The target is a baseplate assembly protein from Gammaproteobacteria, or possibly one domain of it. The site is a largely hydrophobic helix face and the neighboring strand, whose backbone offers hydrogen-bonding partners.

Target sequence: MHGVDRYSGRVLDDVEHVKQSIKDILTTPIGTRVQLRAYGSRLFEYIDKPMNNENVIQIILASAEAIDTWEPRVKLTRVLPTVSDSGRLNIDVEFTYQPNGKPAQLRGVML

Starting minibinder, 72 residues: QQQQQLELSDDLKVLIEMANYMFIYFLNDPKSPKYKAAKKGLKRMAKTSPKYAKRIEEMLEDPEAFFASLAQ

Predicted structure:
Amino acid sequence: MHGVDRYSGRVLDDVEHVKQSIKDILTTPIGTRVQLRAYGSRLFEYIDKPMNNENVIQIILASAEAIDTWEPRVKLTRVLPTVSDSGRLNIDVEFTYQPNGKPAQLRGVML
Amino acid sequence: QQQQQLELSDDLKVLIEMANYMFIYFLNDPKSPKYKAAKKGLKRMAKTSPKYAKRIEEMLEDPEAFFASLAQ
């Protein structure tokens, strides 16, 4: 439990900020952030392709590498790619939020 | 158009599990419980899924070369 102040809700919301960060990392193509061109993920290389034996490994590893590189407050424990009803790539992520050691998840990251 | 994209084959499910163990193995400290559990899981999968055994063994022997080959 963090100390109480007028922003105690912000402290309790730090996991939610991390979820937003993960979503931003996965949905930002590398090279498109003007002042940080390396930021983001390679996932957009795979959005036009059917999920198959070759690219499913690349999707999972690209997701894990991007999150590990750009969001140090999480320790990633699972990546689950699926394809939505509309044919869009969906990524579900499970992780440990390191400041409190508790598990968390982010579902429905659509690309 | 078939809804093939909504259903995962048994092969894809195995590959998803395998890739999850692989990134945990690659991104975690060799002394950590997560690394050790991922290594054990990959060795088990190599025995139960002969189709993927060579790929798993190649990754375990040289993870950096394996991940570099996927980026190409």
């Amino acid at each position: 439990m963090h100390g109480v102040d007028r922003y105690s809700g912000r402290v309790l919301d730090d996991v939610e900020h991390v979820k937003q960060s993960i979503k931003d990392i996965l949905t930002t193509p590398i090279g498109t952030r003007v002042q940080l061109r390396a930021y983001g993920s390679r996932l957009f290389e795979y959005i036009d392709k059917p999920m198959n034996n070759e690219n499913v490994i690349q999707i999972i590893l690209a997701s894990a590498e991007a999150i590990d590189t750009w969001e140090p407050r999480v320790k990633l424990t699972r990546v689950l790619p699926t394809v939505s009803d509309s044919g869009r790539l969906n990524i579900d992520v499970e992780f440990t939020y390191q400041p409190n050691g508790k598990p968390a998840q982010l579902r429905g990251v659509m690309l | 158009q078939q809804q093939q994209q909504l259903e995962l084959s048994d092969d894809l499910k195995v590959l998803i599990e395998m890739a999850n163990y692989m990134f945990i193995y690659f991104l975690n400290d060799p002394k950590s419980p997560k690394y050790k559990a991922a290594k054990k899981g990959l060795k088990r999968m190599a025995k139960t899924s002969p189709k993927y055994a060579k790929r798993i063994e190649e990754m375990l022997e040289d993870p950096e070369a394996f991940f570099a080959s996927l980026a190409q």

Every structure and binding outcome described here was computed, not measured.

At the start, the binder's first helix lay across target helix residues V56, I57, I60 and A64 and reached the strand from L76 to P81. Its fourth helix met target Q58 and L61. Each design was compared with the best one so far, the parent, and all mutations were in the binder.

Carrying N28E, the binder formed a predicted interaction that matched the parent's. This loop residue only grazed target K75, and adding a negative charge produced no salt bridge. N28 stayed.

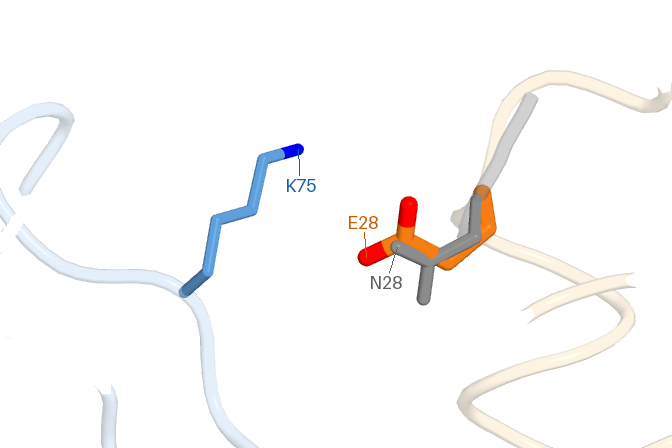
N28E beside target K75, with the old side chain gray, the new one orange and target residues blue. Only one of the repeated predictions is pictured each time, with dashes for its possible hydrogen bonds; only those that persist from model to model count as bonds in the text.

With F23R, the binder was predicted to bind far worse than the parent. F23, in the first helix, had rested against target I60, A64, L76, R78 and V79, whereas the arginine variant could not be placed reliably. Putting a charge in that mostly nonpolar patch was presumably too costly in this parent.

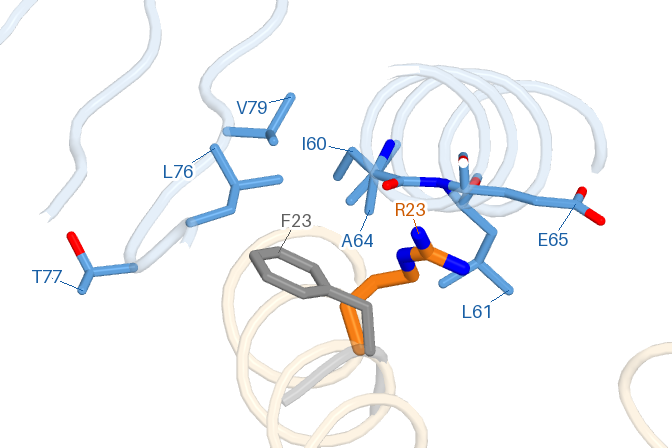
F23R laid onto the parent's pose, with target I60, L61, A64, E65, L76, T77 and V79.

When D11N was introduced into the parent, predicted binding weakened. Both side chains, early in the first helix, only brushed target N53, so the contacts don't explain the loss. D11 was kept.

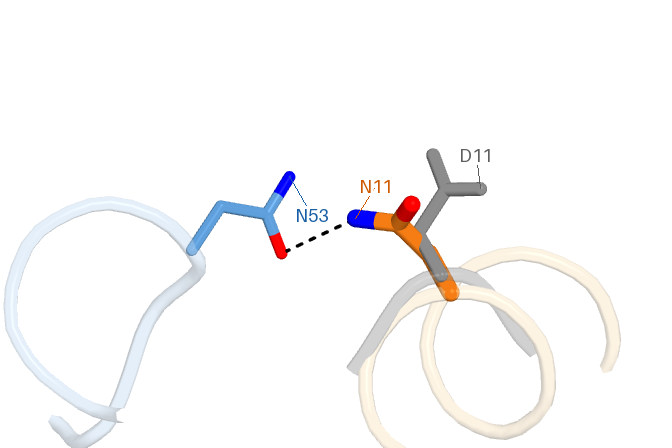
D11N next to target N53.

Modeling suggested that with Q5I+I16V+K34R the binder retained its affinity. In the N-terminal loop, I5 picked up target T82, S84 and N90, and binder Q3 gained hydrogen bonds to target S84 and S86. In the second helix, R34 replaced glancing contacts with packing against target K75 and a hydrogen bond to the L76 backbone. The smaller V16, in the first helix, kept target I60 and P81 but lost V56 and L80. Gains and losses may have canceled, and the parent stayed.

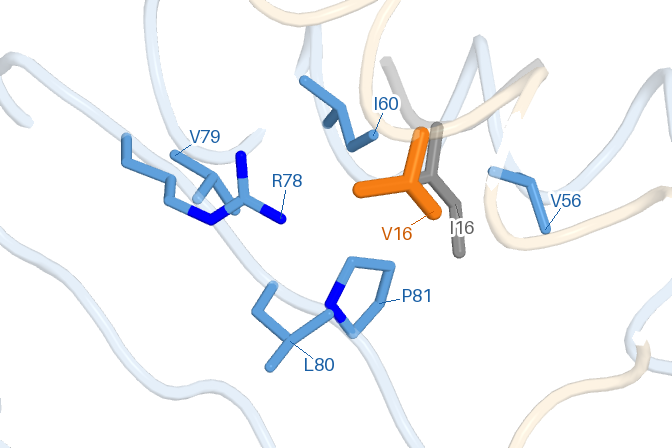
I16V among target V56, I60, R78, V79, L80 and P81.

The complex bearing I16V alone was predicted to be about as tight as the parent's. Valine touched only target I60, giving up V56, L80 and P81, so isoleucine's extra reach apparently added little. The mutation was not kept.

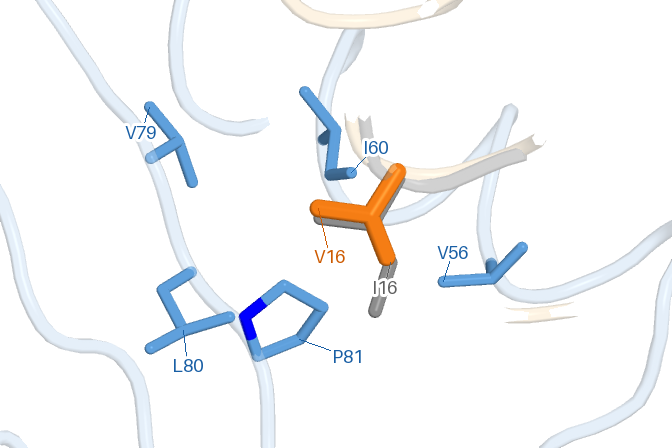
I16V with target V56, I60, V79, L80 and P81.

Carrying F23Y, the binder formed a far weaker modeled interaction than the parent, with no dependable pose. Tyrosine adds only a hydroxyl, which may have lacked room or a partner where the ring sat between target I60, A64 and the strand.

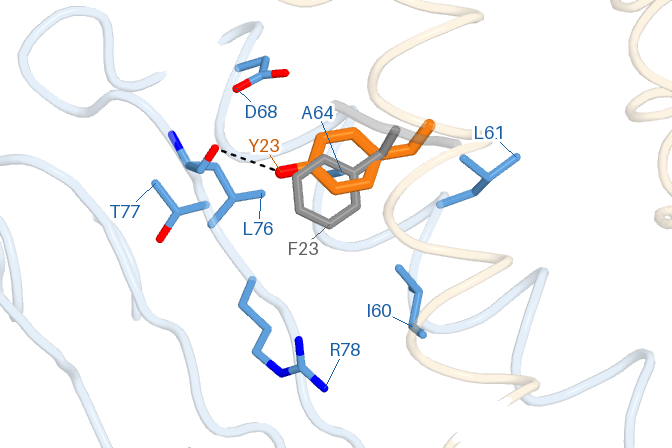
F23Y with target I60, L61, A64, D68, L76, T77 and R78.

With L12Y+I16V+K34R, the binder was predicted to bind better, and this became the parent. In the first helix, L12 had touched target N52, N53 and V56; Y12 kept V56 and hydrogen-bonded to the P81 backbone. V16 touched only target L80, and R34 bonded to the target L76 backbone despite lying against the like-charged K75. The pose shifted too: binder L27 traded target D68 for E65, and binder L70 gained target E54 and I57. The other two mutations had been neutral alongside Q5I, which points toward the tyrosine, but L12Y was never tested alone.

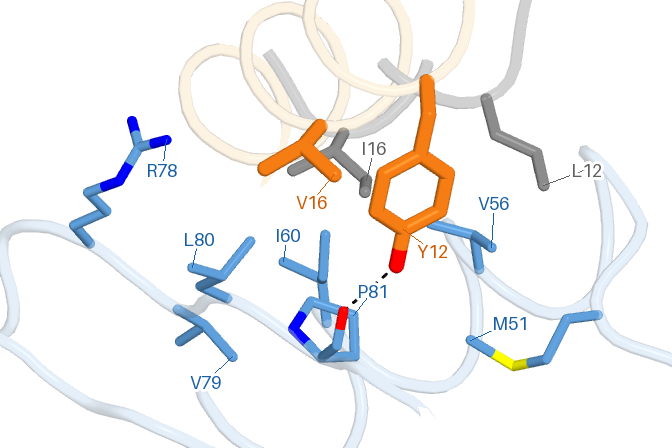
L12Y and I16V with target M51, V56, I60, R78, V79, L80 and P81.

When F23R was introduced into this new parent, predicted binding improved, and the mutation was carried forward. Here F23 had contacted target I60, A64 and L76. Arginine kept those, added L61 and hydrogen-bonded to the backbone of L76 and T77. Binder L8 also gained target L80, and binder L27 gained target L61. The same mutation had been very damaging earlier, so the shifted pose plausibly let the arginine's aliphatic stem cover the nonpolar patch while its charged tip reached the strand.

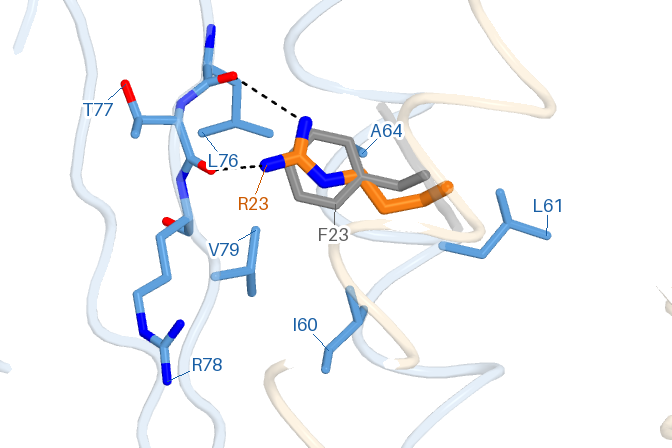
F23R with target I60, L61, A64, L76, T77, R78 and V79.

Modeling suggested that A19L cost the binder much of its affinity. A19, in the middle of the first helix, sat against target I57 and I60, and the leucine variant had no reliable placement. A larger side chain probably could not fit between the two helices.

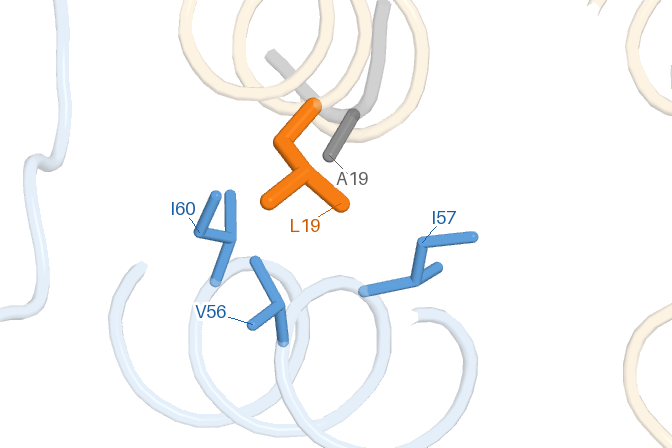
A19L laid onto the parent's pose, with target V56, I57 and I60.

The complex bearing Y12V+L15Y+R55Q was predicted to be far looser than the parent's, and its pose was uncertain. Valine could not supply Y12's hydrogen bond to target P81, and glutamine could not replace the salt bridge from R55, in the third helix, to target E54. Tyrosine also added bulk where L15 had fitted against target N53, V56 and I57. Any of these could have been responsible.

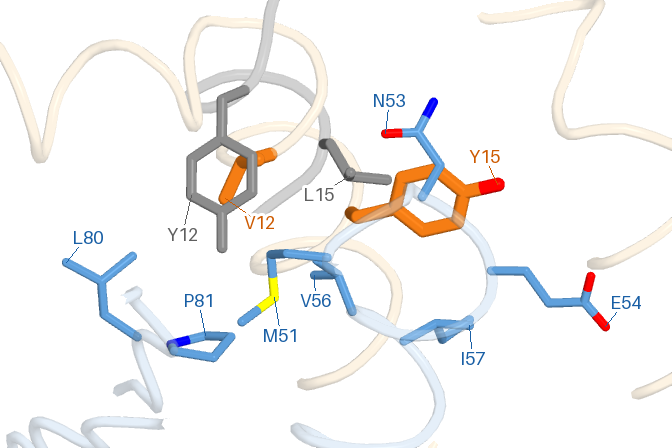
Y12V and L15Y with target M51, N53, E54, V56, I57, L80 and P81.

Carrying A19V+L27A+R55H, the binder formed a much weaker computed interaction than the parent. V19 still met target I57 and I60, but A27 lost the leucine's contacts with L61, A64 and E65, and H55 lost the E54 salt bridge. Binder R23 and F26 also came off target L61, and binder L8 off target L80. The interface seemed to loosen broadly, with no single mutation isolated as the cause.

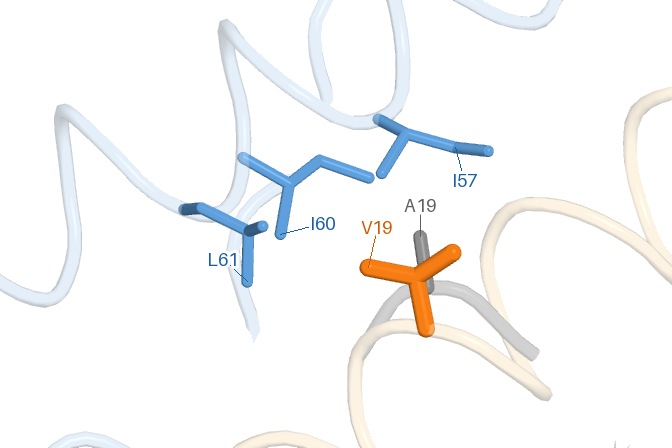
A19V with target I57, I60 and L61.

With Y12A, the binder was predicted to bind far worse than the parent and found no convincing pose. Alanine removed both the ring lying on target V56 and the hydroxyl available to the P81 backbone. That suggested Y12 was an anchor, without showing which feature mattered more.

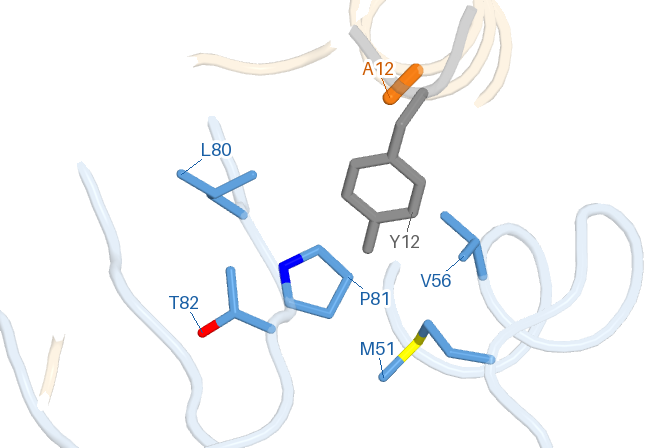
Y12A with target M51, V56, L80, P81 and T82.

When F26K was introduced, predicted binding improved, and this design became the parent. Near the end of the first helix, lysine leaned on target L61 as phenylalanine had. Binder R23 lost its hydrogen bond to target L76, and binder F67 lost target I57, so the contacts don't explain the gain. A positive charge near target E65 might have helped, though no salt bridge appeared in this design.

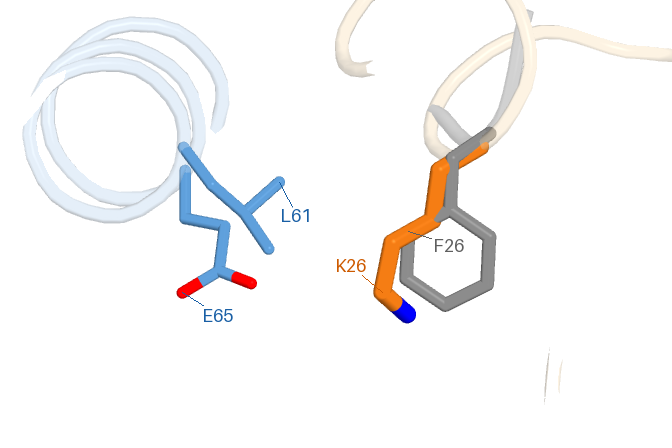
F26K with target L61 and E65.

Modeling suggested a large loss of affinity upon F66M. F66, in the fourth helix, only skimmed target I57, yet the methionine variant could not be positioned with confidence. So slight a contact hardly explains that; the ring may instead have supported the binder's own fold.

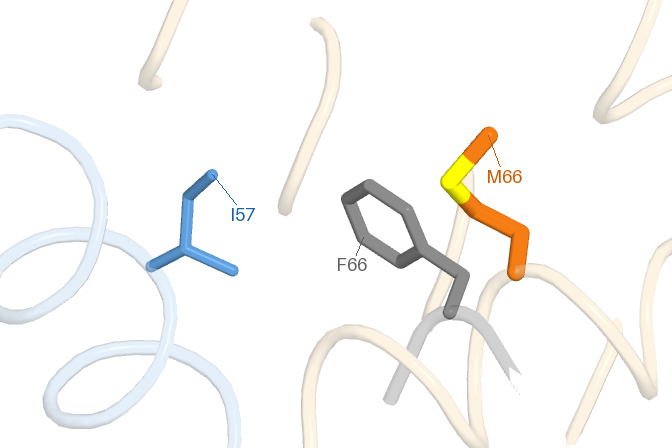
F66M near target I57.

The complex bearing Q2N was expected to be no different from the parent's. Neither amide, at the tip of the N-terminal loop, made lasting contact with the target, and Q2 stayed.

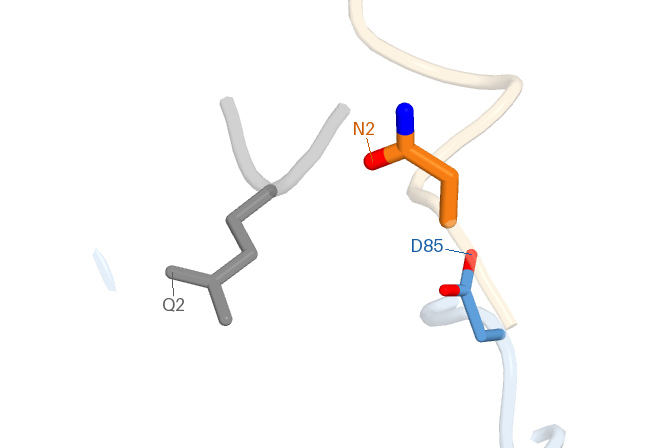
Q2N with target D85, the parent laid onto the new pose.

Carrying Q5L+R23M+E64D, the binder formed a weaker predicted interaction than the parent. M23 preserved the packing against target I60, L61, A64 and L76 but lost the hydrogen bond to T77. L5 merely brushed target T82, V83 and S84, and binder position 64, in the fourth helix, stayed out of contact. Binder K26 gained a salt bridge to target E65, while binder L27 lost target L61. The missing hydrogen bond is a reasonable suspect, but R23M was not tested alone.

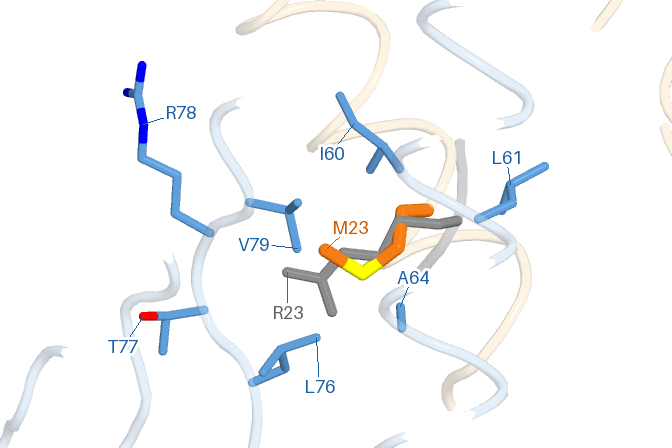
R23M with target I60, L61, A64, L76, T77, R78 and V79.

When Q4P was introduced, predicted binding was essentially unchanged. This loop glutamine had only grazed target D85, and proline made no stable contact, so there was probably little to lose. The parent stayed.

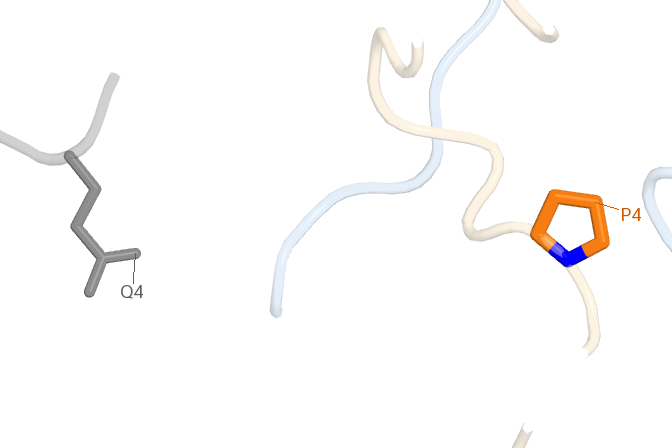
Q4P with the parent laid onto the new pose and no target residue close enough to draw.

The best design was therefore the one carrying L12Y+I16V+F23R+F26K+K34R. It was predicted to bind far better than the start, with a confidently modeled interface.

Final sequence: QQQQQLELSDDYKVLVEMANYMRIYKLNDPKSPRYKAAKKGLKRMAKTSPKYAKRIEEMLEDPEAFFASLAQ

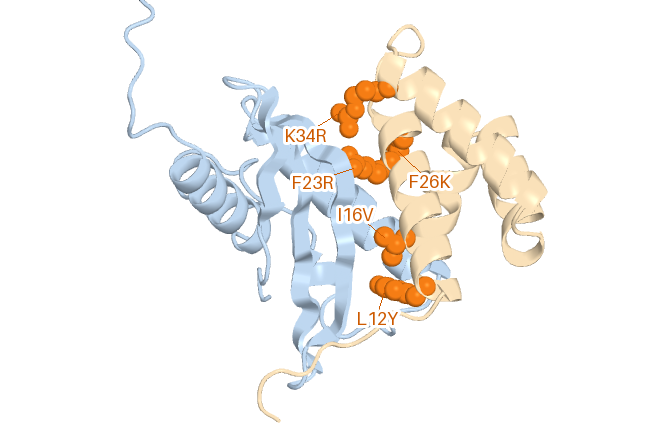
The final complex, target pale blue and binder pale orange, with side chains that differ from the start as orange spheres.

Overall, the predictions favored a binder helix that covered the target's hydrophobic helix face while hydrogen-bonding to the backbone of the adjacent strand. Binder L15, M18, A19 and L27 covered the stretch from target V56 to A64, and L8 and V16 met target L80. Along the strand, binder Y12 bonded to P81, N20 to V79, R23 to T77 and R34 to L76. Positions 12 and 23 did best with side chains that could both pack and hydrogen-bond, although arginine at 23 paid off only after L12Y+I16V+K34R. Lysine was preferred to phenylalanine at 26. At the edge, binder R55 paired with target E54, while the nonpolar F67 and L70 rested on the target helix.

The predictions argued against leucine in place of the small A19, alanine at 12, asparagine at 11, methionine at 66 and, in the starting background, tyrosine at 23. Combinations that replaced R55 along with L15 or L27 also fared poorly, while single changes in the N-terminal loop made little difference.